# An antibody Fv against the Salmonella decoration protein

The target was the decoration protein of Salmonella enterica.

Target sequence: MANPNFSPSWPLYKDADGVNVSALPIKAIKYANDGSANAEFDGPYADQYMSAQTVAVFKTEVGGYLFRSQYGELLYMSKTAFEANYTSASGSVANAETADK

Starting Fv, numbered sequentially along each chain (H: heavy, L: light; target residues take no prefix): VH: EVQLQESGPSLVKPSQTLSLTCSVTGDSITSHAWSWIRKFPGNKLEYMGYILDSGDTYYHPSLKSRISITRDTSKNQYYLQLNSVTTEDTATYYCARVSPSYWGQGTSVTVSS VL: DIVLTQSPATLSVTPGDSVSLSCRASQSVNFFLHWYQQKSHESPRLLIKYATTLVSGIPSRFSGSGSGTDFTLSINSVETEDFGMYFCQQFVSALMTFGGGTKLEIK

Predicted complex (target, then binder):
């Protein structure tokens, strides 16, 4: 059954200098009446809540990437821009805090 | 050390096709995204498009009908083809790695009859 | 399109002055903004990545600040080699765009 403390780390990506980010492409977005939303992902990852302000600022779309800065801030980048700047960090054990400036 | 170098004609007549080559050393062109950028007279820079490590391309919407970016991985080169040029295409053309950015020296192209 | 507006267009200073260059985005670009320097007859050189991270080999008198829509490049004690054009560039959208540039020139 569910382990309430289990939360797999998001997949690791890197820029050409090796700066790591943990990120997921959005599979679906489910909007609430107040303009907030949940981003849904493929795989075993929990939904990501986004406030109405976050939705409005990010202008999030299915296929865009959500990720966190090294300071824990939720960030967003369009699919094509993300894929132009980042590649999969194959062979790495995923850890959202390994990205270090 | 990553180095990029543009080559191609410096003068092209209107309605012809501009073809440029970027030669890359110190990095594999299949490991990153690679772009063409131009600087117009008056110092305005325009990101023309780029080719991803997958080989997929993105083009500036205003150029989409006449631009092509391709690559030859065996030569570690990528190419710009811009069809049906006009005098408004006169610019300095740069090849550049998208992230983090490394730029070639630039090549000046004049479109004139 | 995300429009980046740089101000001032021209900044005339004496070597030794400290300066700030502004870049303002038409919508949030978070931290996904780079700063470049371009001297006469040279290609652009990356100075600051991710709005605030100084690129290896760039003098420490350069610094970047800001996030979202309002960004600043600062140069403490301008040196003669710093004169030239400065551009900001966003990379949050598929259509990556540059600012119009700030010319830093000797007074």
């Amino acid at each position: 059954m569910a382990n309430p403390n289990f939360s797999p780390s998001w997949p690791l990506y890197k820029d050409a200098d090796g700066v790591n980010v943990s990120a997921l492409p959005i599979k679906a977005i489910k909007y609430a009446n107040d303009g907030s939303a949940n981003a849904e992902f493929d795989g075993p990852y929990a939904d990501q809540y986004m406030s109405a302000q976050t939705v409005a600022v990010f202008k999030t779309e299915v296929g865009g990437y959500l990720f966190r800065s090294q300071y824990g801030e939720l960030l967003y980048m369009s699919k094509t821009a993300f894929e132009a700047n980042y590649t999969s960090a194959s062979g790495s054990v995923a850890n959202a805090e390994t990205a270090d400036k | 050390e990553v180095q990029l170098q543009e080559s191609g004609p410096s003068l092209v007549k209107p309605s012809q096709t501009l073809s440029l080559t970027c030669s890359v050393t110190g990095d594999s062109i299949t490991s990153h995204a690679w772009s063409w950028i131009r600087k117009f007279p008056g110092n305005k820079l325009e990101y023309m498009g780029y080719i991803l490590d997958s080989g997929d391309t993105y083009y500036h919407p205003s150029l989409k009908s006449r631009i092509s970016i391709t690559r030859d991985t065996s030569k570690n080169q990528y190419y710009l083809q811009l069809n049906s040029v006009t005098t408004e295409d006169t610019a300095t053309y740069y090849c550049a790695r998208v992230s983090p950015s490394y730029w070639g020296q630039g090549t000046s192209v004049t479109v004139s009859s | 399109d995300i429009v980046l507006t740089q101000s001032p267009a021209t900044l005339s200073v004496t070597p030794g002055d400290s300066v700030s260059l502004s870049c303002r985005a038409s919508q949030s670009v978070n931290f996904f903004l780079h700063w470049y320097q371009q001297k006469s007859h040279e290609s652009p050189r990356l100075l600051i990545k991710y709005a605030t991270t100084l690129v290896s080999g760039i003098p420490s008198r350069f610094s970047g600040s800001g996030s979202g829509t309002d960004f600043t490049l600062s140069i403490n004690s301008v040196e003669t080699e710093d004169f030239g054009m400065y551009f900001c560039q966003q990379f949050v959208s598929a259509l990556m765009t540059f600012g119009g540039g700030t010319k830093l020139e000797i007074k």

Every structure here, and every rise, fall or lack of change in binding, was a computational estimate rather than a measurement.

## CDR-L1 and CDR-H3

The first step, L:Asn30Gly, gave a large predicted gain in affinity. The asparagine in CDR-L1 had packed against Leu75, which glycine only grazed. Elsewhere, L:Lys49 gained a salt bridge to Asp15 and L:Tyr50 packed against Tyr86. Removing the side chain may have let the light chain settle into a better fit. This variant became the working design.

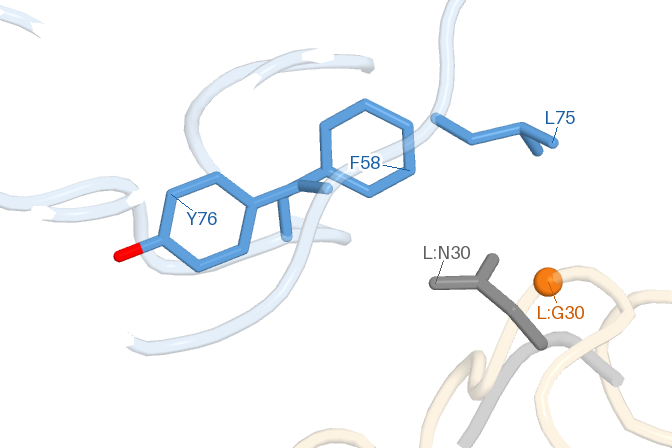
L:Asn30Gly near Phe58, Leu75 and Tyr76, with the old side chain in gray, the new in orange and target residues in blue. Dashes in these pictures mark polar contacts in a single prediction; the text follows the consensus of the predictions, so the two can differ.

Relative to the working design, H:Ser99Arg with H:Ser101Gly made the modelled interaction much weaker. In CDR-H3, H:Ser99 had lightly brushed Asp15, Ala16 and Asn85, while H:Ser101 hydrogen-bonded to Asp17. The variant could not be placed reliably on the target. Arginine might have been too bulky despite the nearby acids, and glycine lacked the bonding hydroxyl, but these effects were not separated. Both serines stayed.

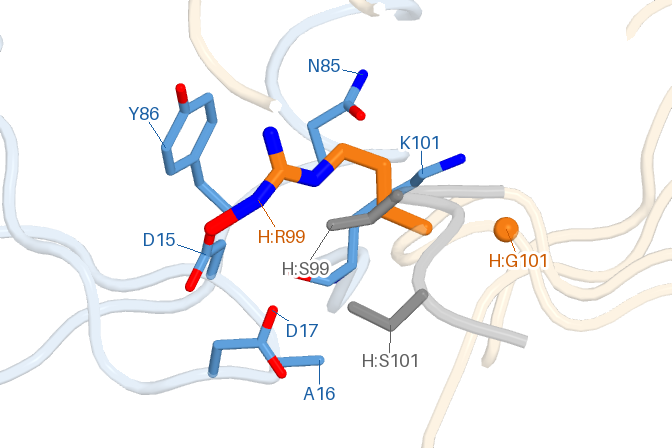
H:Ser99Arg and H:Ser101Gly near Asp15, Ala16, Asp17 and Asn85.

## The light chain around Leu75 and Met77

With L:Gly30Asn and L:Val92Pro, the predicted complex seemed more loosely bound. Asparagine again packed against Leu75, and the salt bridge from L:Lys49 to Asp15 disappeared, echoing the first step in reverse. In CDR-L3, the backbone of L:Val92 had hydrogen-bonded to Ser78, whereas proline made only glancing contact with Met77, Ser78 and Ala81. The reversal alone could have explained the loss, so proline's effect remained unclear. Neither swap was kept.

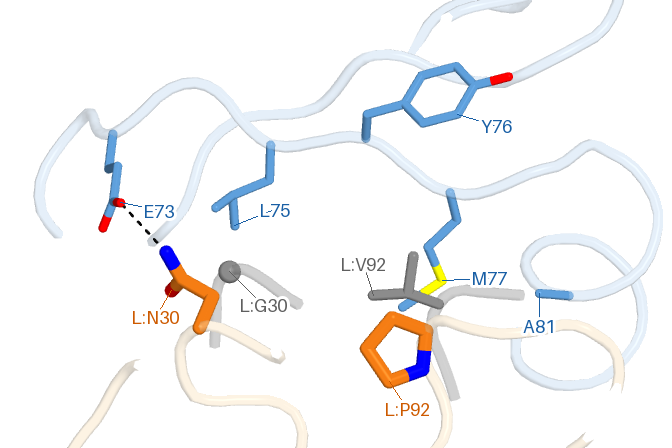
L:Gly30Asn and L:Val92Pro beside Glu73, Leu75, Tyr76, Met77 and Ala81.

For L:Phe31Met, the computed binding was weakened. Both side chains packed against Leu75 from CDR-L1, so the contacts did not explain the difference. A rigid ring may have covered the leucine better than a flexible chain, and phenylalanine stayed.

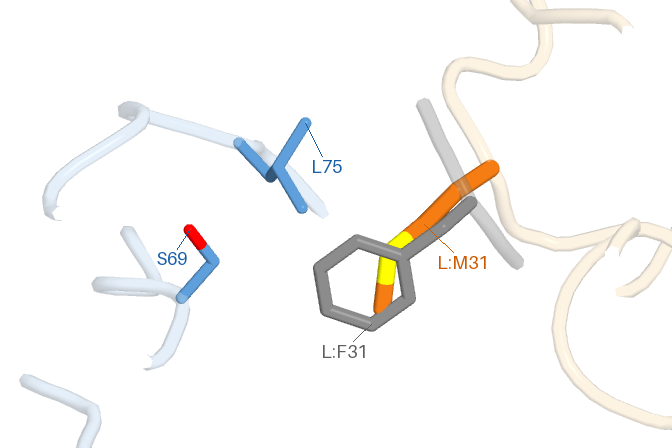
L:Phe31Met next to Ser69 and Leu75.

The variant carrying H:Tyr50Arg and L:Val92Thr had a far looser predicted grip. H:Tyr50, in CDR-H2, had rested on Thr80 and Ala84, and L:Val92 had bonded to Ser78 through its backbone. No dependable binding arrangement emerged after the swaps. A charged arginine seemed ill suited to that uncharged surface, though threonine could also have contributed. The pair was dropped.

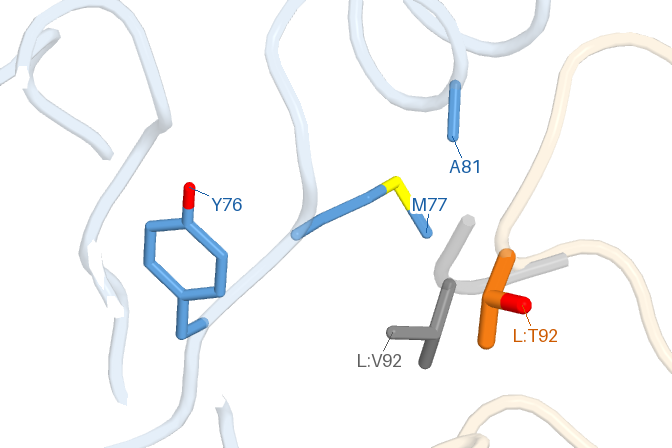
L:Val92Thr near Tyr76, Met77 and Ala81.

L:Phe32Leu pushed predicted binding downward. The CDR-L1 phenylalanine had spanned Phe67, Leu75 and Met77, while leucine retained only Met77. Since both side chains were hydrophobic, this patch apparently needed the reach and flat face of a ring. L:Phe32 was retained.

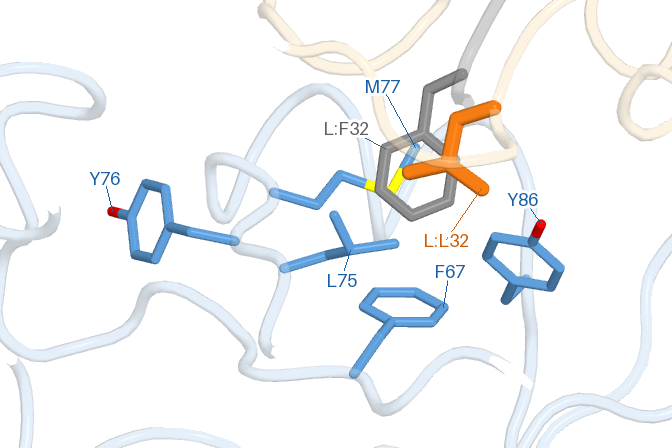
L:Phe32Leu among Phe67, Leu75, Tyr76, Met77 and Tyr86.

## The target helix and the Asp15 to Val19 segment

The next step, L:Met96Val, brought a large predicted loss of affinity. The CDR-L3 methionine had packed against Ala81 on the target helix, and with valine the complex could not be modelled with confidence. A short, branched side chain may have failed to reach the small alanine, or may have disturbed the loop. Methionine stayed.

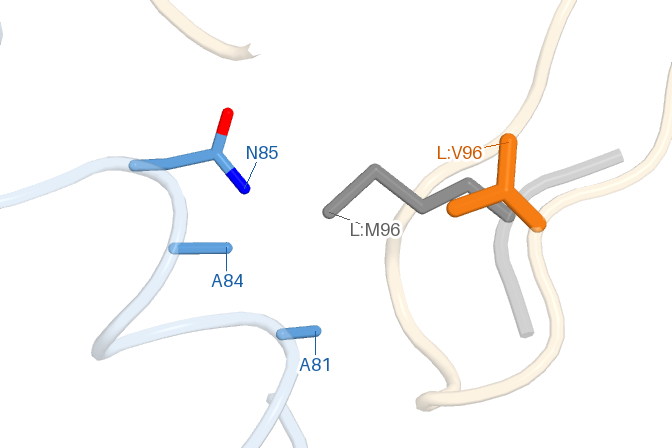
L:Met96Val facing Ala81, Ala84 and Asn85.

Together, H:Ser99Thr and L:Thr53Tyr made the modelled interaction stronger. Threonine, one methyl group larger than serine, turned a light touch into packing on Asp15 and Ala16. In CDR-L2, tyrosine reached Val19 from a position that had made no consistent contact. The added packing apparently outweighed the loss of backbone hydrogen bonds from L:Val92 and L:Ala94 to Ser78. Both swaps entered the working design, their separate contributions unknown.

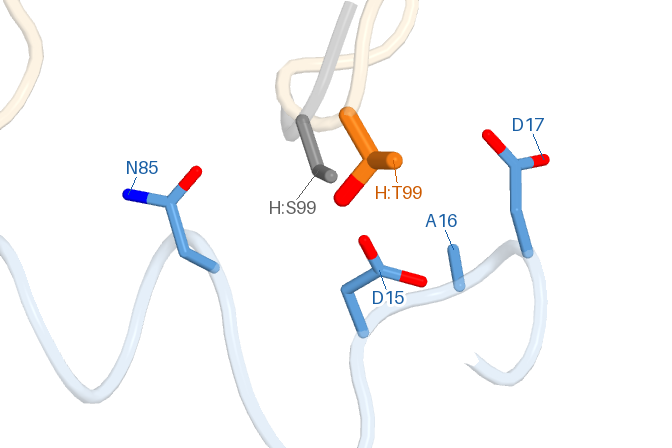
H:Ser99Thr beside Asp15, Ala16, Asp17 and Asn85.

With H:Tyr58Thr and H:Arg97Ala, the predicted complex seemed much more loosely bound. In CDR-H2, threonine kept only a trace of the tyrosine's packing on Thr80. In CDR-H3, arginine had packed against Ala16 and formed a salt bridge with Asp17, and alanine did neither. The backbone bonds to Ser78 returned but evidently did not compensate. Either truncation could have been costly, and neither was kept.

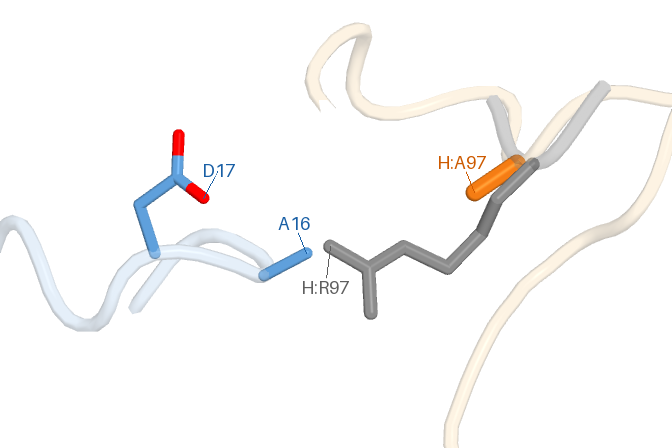
H:Arg97Ala near Ala16 and Asp17.

## CDR-L2 and its surroundings

For L:Tyr50Ile with L:Tyr53Val, computed binding fell sharply. L:Tyr50 had hydrogen-bonded to Asp15 and Tyr86 while packing on Val19 and Tyr86. Isoleucine, with neither ring nor hydroxyl, merely skimmed Val19, Val21 and Tyr86, and valine at L:53 lost hold of Val19. L:Phe91 gained packing on Tyr86 and backbone bonds to Ser78 reappeared, but these seemed poor substitutes. Both tyrosines remained.

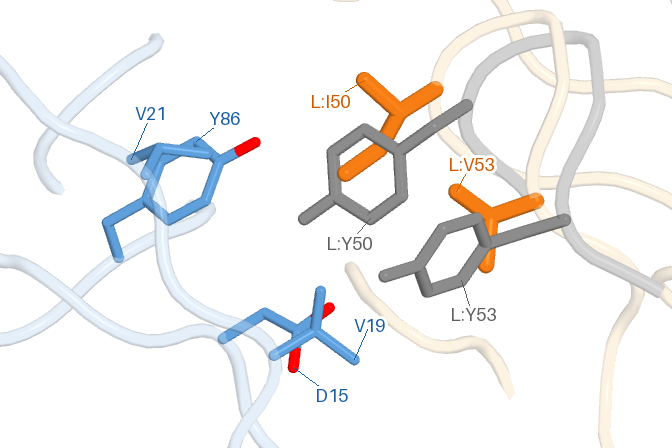
L:Tyr50Ile and L:Tyr53Val around Asp15, Val19, Val21 and Tyr86.

The variant with H:Val98Ala and L:Tyr50His had a much looser predicted grip. Histidine kept the hydrogen bond and packing with Tyr86 but lost Asp15 and Val19, suggesting that the smaller ring could not span the site. In CDR-H3, valine's packing on Ala84 dwindled to faint contact with Ala84 and Asn85. H:Thr99 also left Ala16, while L:Phe91 gained Tyr86. The loss could not be assigned to one swap, and both were discarded.

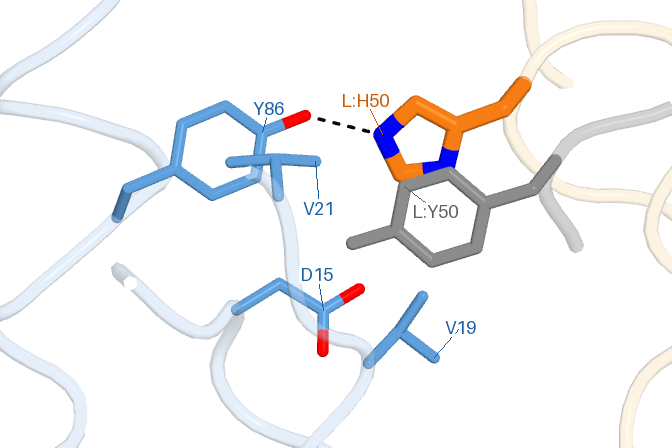
L:Tyr50His with Asp15, Val19, Val21 and Tyr86.

L:Thr52Arg with L:Val92Asn pushed predicted binding strongly upward. L:Thr52 had made no lasting contact, but the longer arginine reached from CDR-L2 to hydrogen-bond with Tyr71. L:Val92 by then only brushed Tyr76, Met77, Ser78 and Ala81, whereas asparagine bonded to the backbone of Tyr76. Both underused positions thus found polar partners, which plausibly explained the gain, even though H:Tyr50 lost its packing on Thr80. The pair joined the working design.

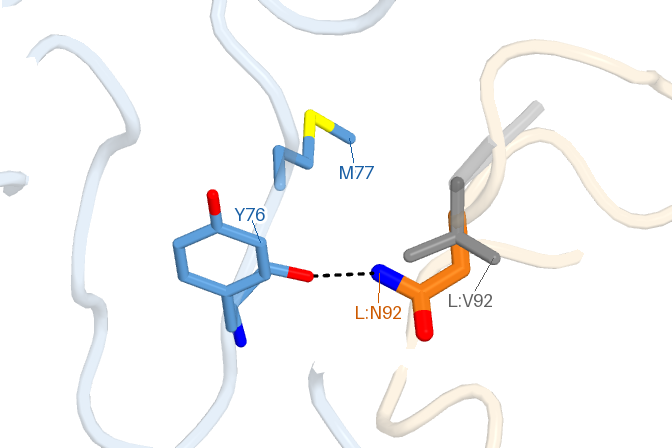
L:Val92Asn next to Tyr76 and Met77.

## The heavy chain at Ala84 and Asp17

H:Tyr50Arg with H:Ser101Lys gave a large predicted loss of affinity. Arginine traded packing on Ala84 for a hydrogen bond to Asn85. Lysine lost serine's bond to Asp17 and found no stable partner, despite its complementary charge. The binder shifted: H:His32 moved from Ala16 to Asp17, H:Ala33 left Ala84, H:Leu52 left Glu83, and H:Leu52 and H:Asp53 met Thr87. One or both long side chains may have displaced the heavy chain, and the pair was rejected.

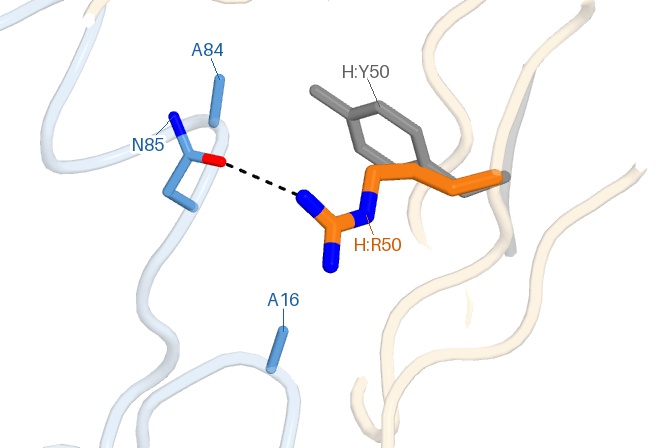
H:Tyr50Arg near Ala16, Ala84 and Asn85, with the old binder laid onto the new pose.

## The light chain around Tyr71

Relative to the working design, L:Phe31Tyr with L:Arg52Tyr made the modelled interaction far weaker. L:Phe31 now packed against Pro4, Asn5, Ser69 and Leu75, and tyrosine kept only Ser69 and Leu75, perhaps because its hydroxyl fitted poorly. At L:52, the bond to Tyr71 gave way to marginal contact with Gln70. L:Asn92 also lost its bond to Tyr76, although H:Tyr50 regained Thr80 and L:Tyr53 regained Val19. Neither swap was tested alone, and neither was kept.

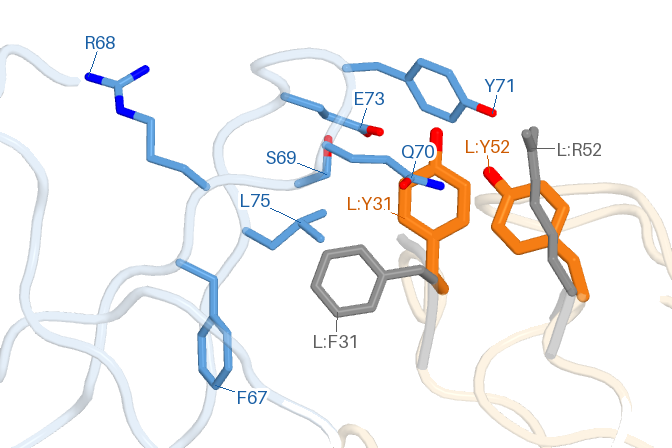
L:Phe31Tyr and L:Arg52Tyr beside Ser69, Gln70, Tyr71 and Leu75.

## Contacts along the helix from Thr80 to Ala84

With H:Leu52Ser and H:Arg97Lys, the predicted complex seemed far more loosely bound. The CDR-H2 leucine had packed against Glu83 and Ala84, and the arginine had engaged Ala16 and Asp17. The variant had no trustworthy placement on the target. Lysine preserved the charge, so the cause may have been arginine's particular bonding geometry, leucine's hydrophobic bulk, or both. The working design stood.

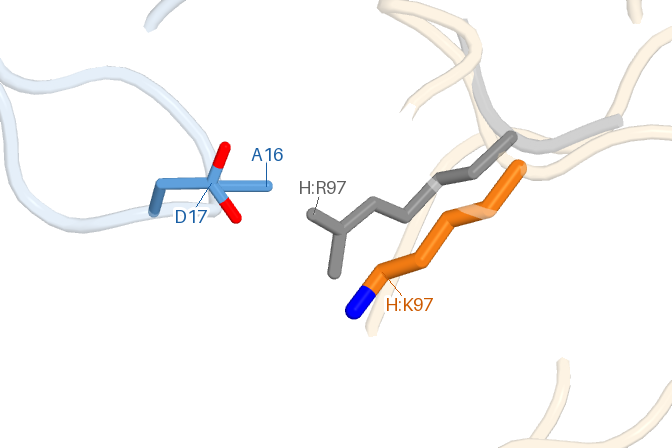
H:Arg97Lys near Ala16 and Asp17, with the variant laid onto the earlier design's pose.

For L:Ala94Ser, computed binding was greatly weakened. Serine kept alanine's packing on Thr80 from CDR-L3 and added a hydrogen bond to Ser78, while L:Tyr53 picked up Val19. These contacts did not account for the drop. One possibility was that taking the hydroxyl out of water cost more than its bond repaid. Alanine stayed.

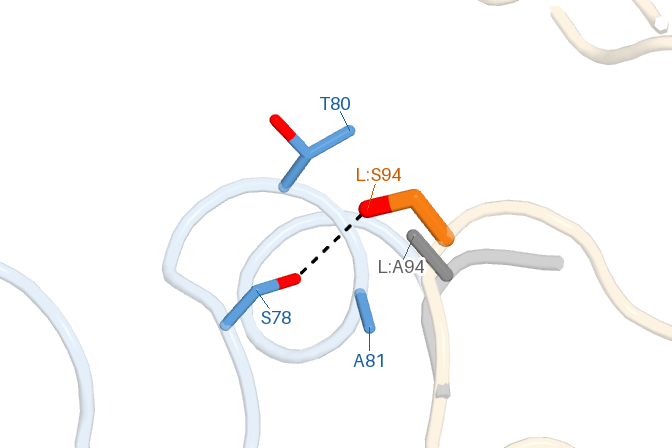
L:Ala94Ser beside Ser78, Thr80 and Ala81.

The predicted grip with H:Tyr50Phe and L:Ser28Thr was about the same as before. Phenylalanine kept Ala84 and added Thr80. In CDR-L1, serine had only grazed Glu73, whereas threonine hydrogen-bonded to it and packed against Phe58. L:Ala94 also gained Ala81. The extra contacts brought no clear benefit, but the hydroxyl of H:Tyr50 appeared dispensable, unless the swaps offset each other. Neither was carried forward.

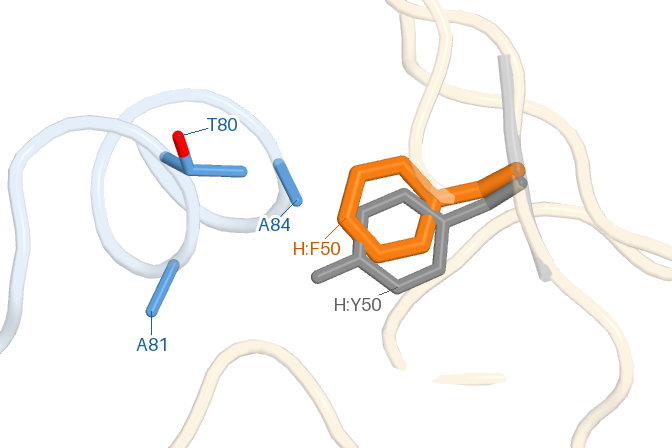
H:Tyr50Phe facing Thr80, Ala81 and Ala84.

## What the predictions favored

The best design carried H:Ser99Thr, L:Asn30Gly, L:Thr52Arg, L:Thr53Tyr and L:Val92Asn. It was predicted to bind far better than the starting Fv, with a confidently modelled interface.

Best design: VH: EVQLQESGPSLVKPSQTLSLTCSVTGDSITSHAWSWIRKFPGNKLEYMGYILDSGDTYYHPSLKSRISITRDTSKNQYYLQLNSVTTEDTATYYCARVTPSYWGQGTSVTVSS VL: DIVLTQSPATLSVTPGDSVSLSCRASQSVGFFLHWYQQKSHESPRLLIKYARYLVSGIPSRFSGSGSGTDFTLSINSVETEDFGMYFCQQFNSALMTFGGGTKLEIK

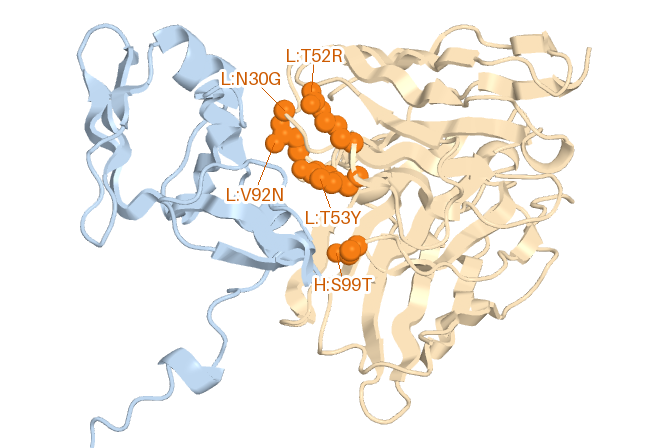
The whole final complex, with the target in pale blue, the binder in pale orange and side chains that differ from the start as orange spheres.

The clearest lessons came from single swaps. Around Leu75, the predictions favored glycine at L:30 and phenylalanine at L:31 and L:32, with L:Phe32 also covering Phe67 and Met77. Against the helix, they favored a small nonpolar alanine at L:94 and a long methionine at L:96.

Other preferences rested on paired swaps and were less certain. The acidic Asp15 and Asp17 were met by the framework residue L:Lys49, with H:Arg97 and H:Ser101 also holding Asp17 and H:Thr99 packing on Asp15 and Ala16. L:Tyr50 supplied both a ring and a hydroxyl to link Asp15, Val19 and Tyr86. The helix appeared to suit aromatic rings at H:50 and H:58 and aliphatic side chains at H:52 and H:98. At the edges, the favored design used L:Arg52 to bond with Tyr71, L:Asn92 to bond with the Tyr76 backbone, and L:Tyr53 for packing, ultimately on Ala2 and Pro4.

The predictions disfavored shrinking the main packing residues, and every variant with a long positive side chain at H:50, H:99 or H:101 fared poorly. An added hydrogen bond did not guarantee a gain. What this target appeared to want was close nonpolar packing on its helix and hydrophobic patch, with polar groups placed where they could reach a partner without disturbing that fit.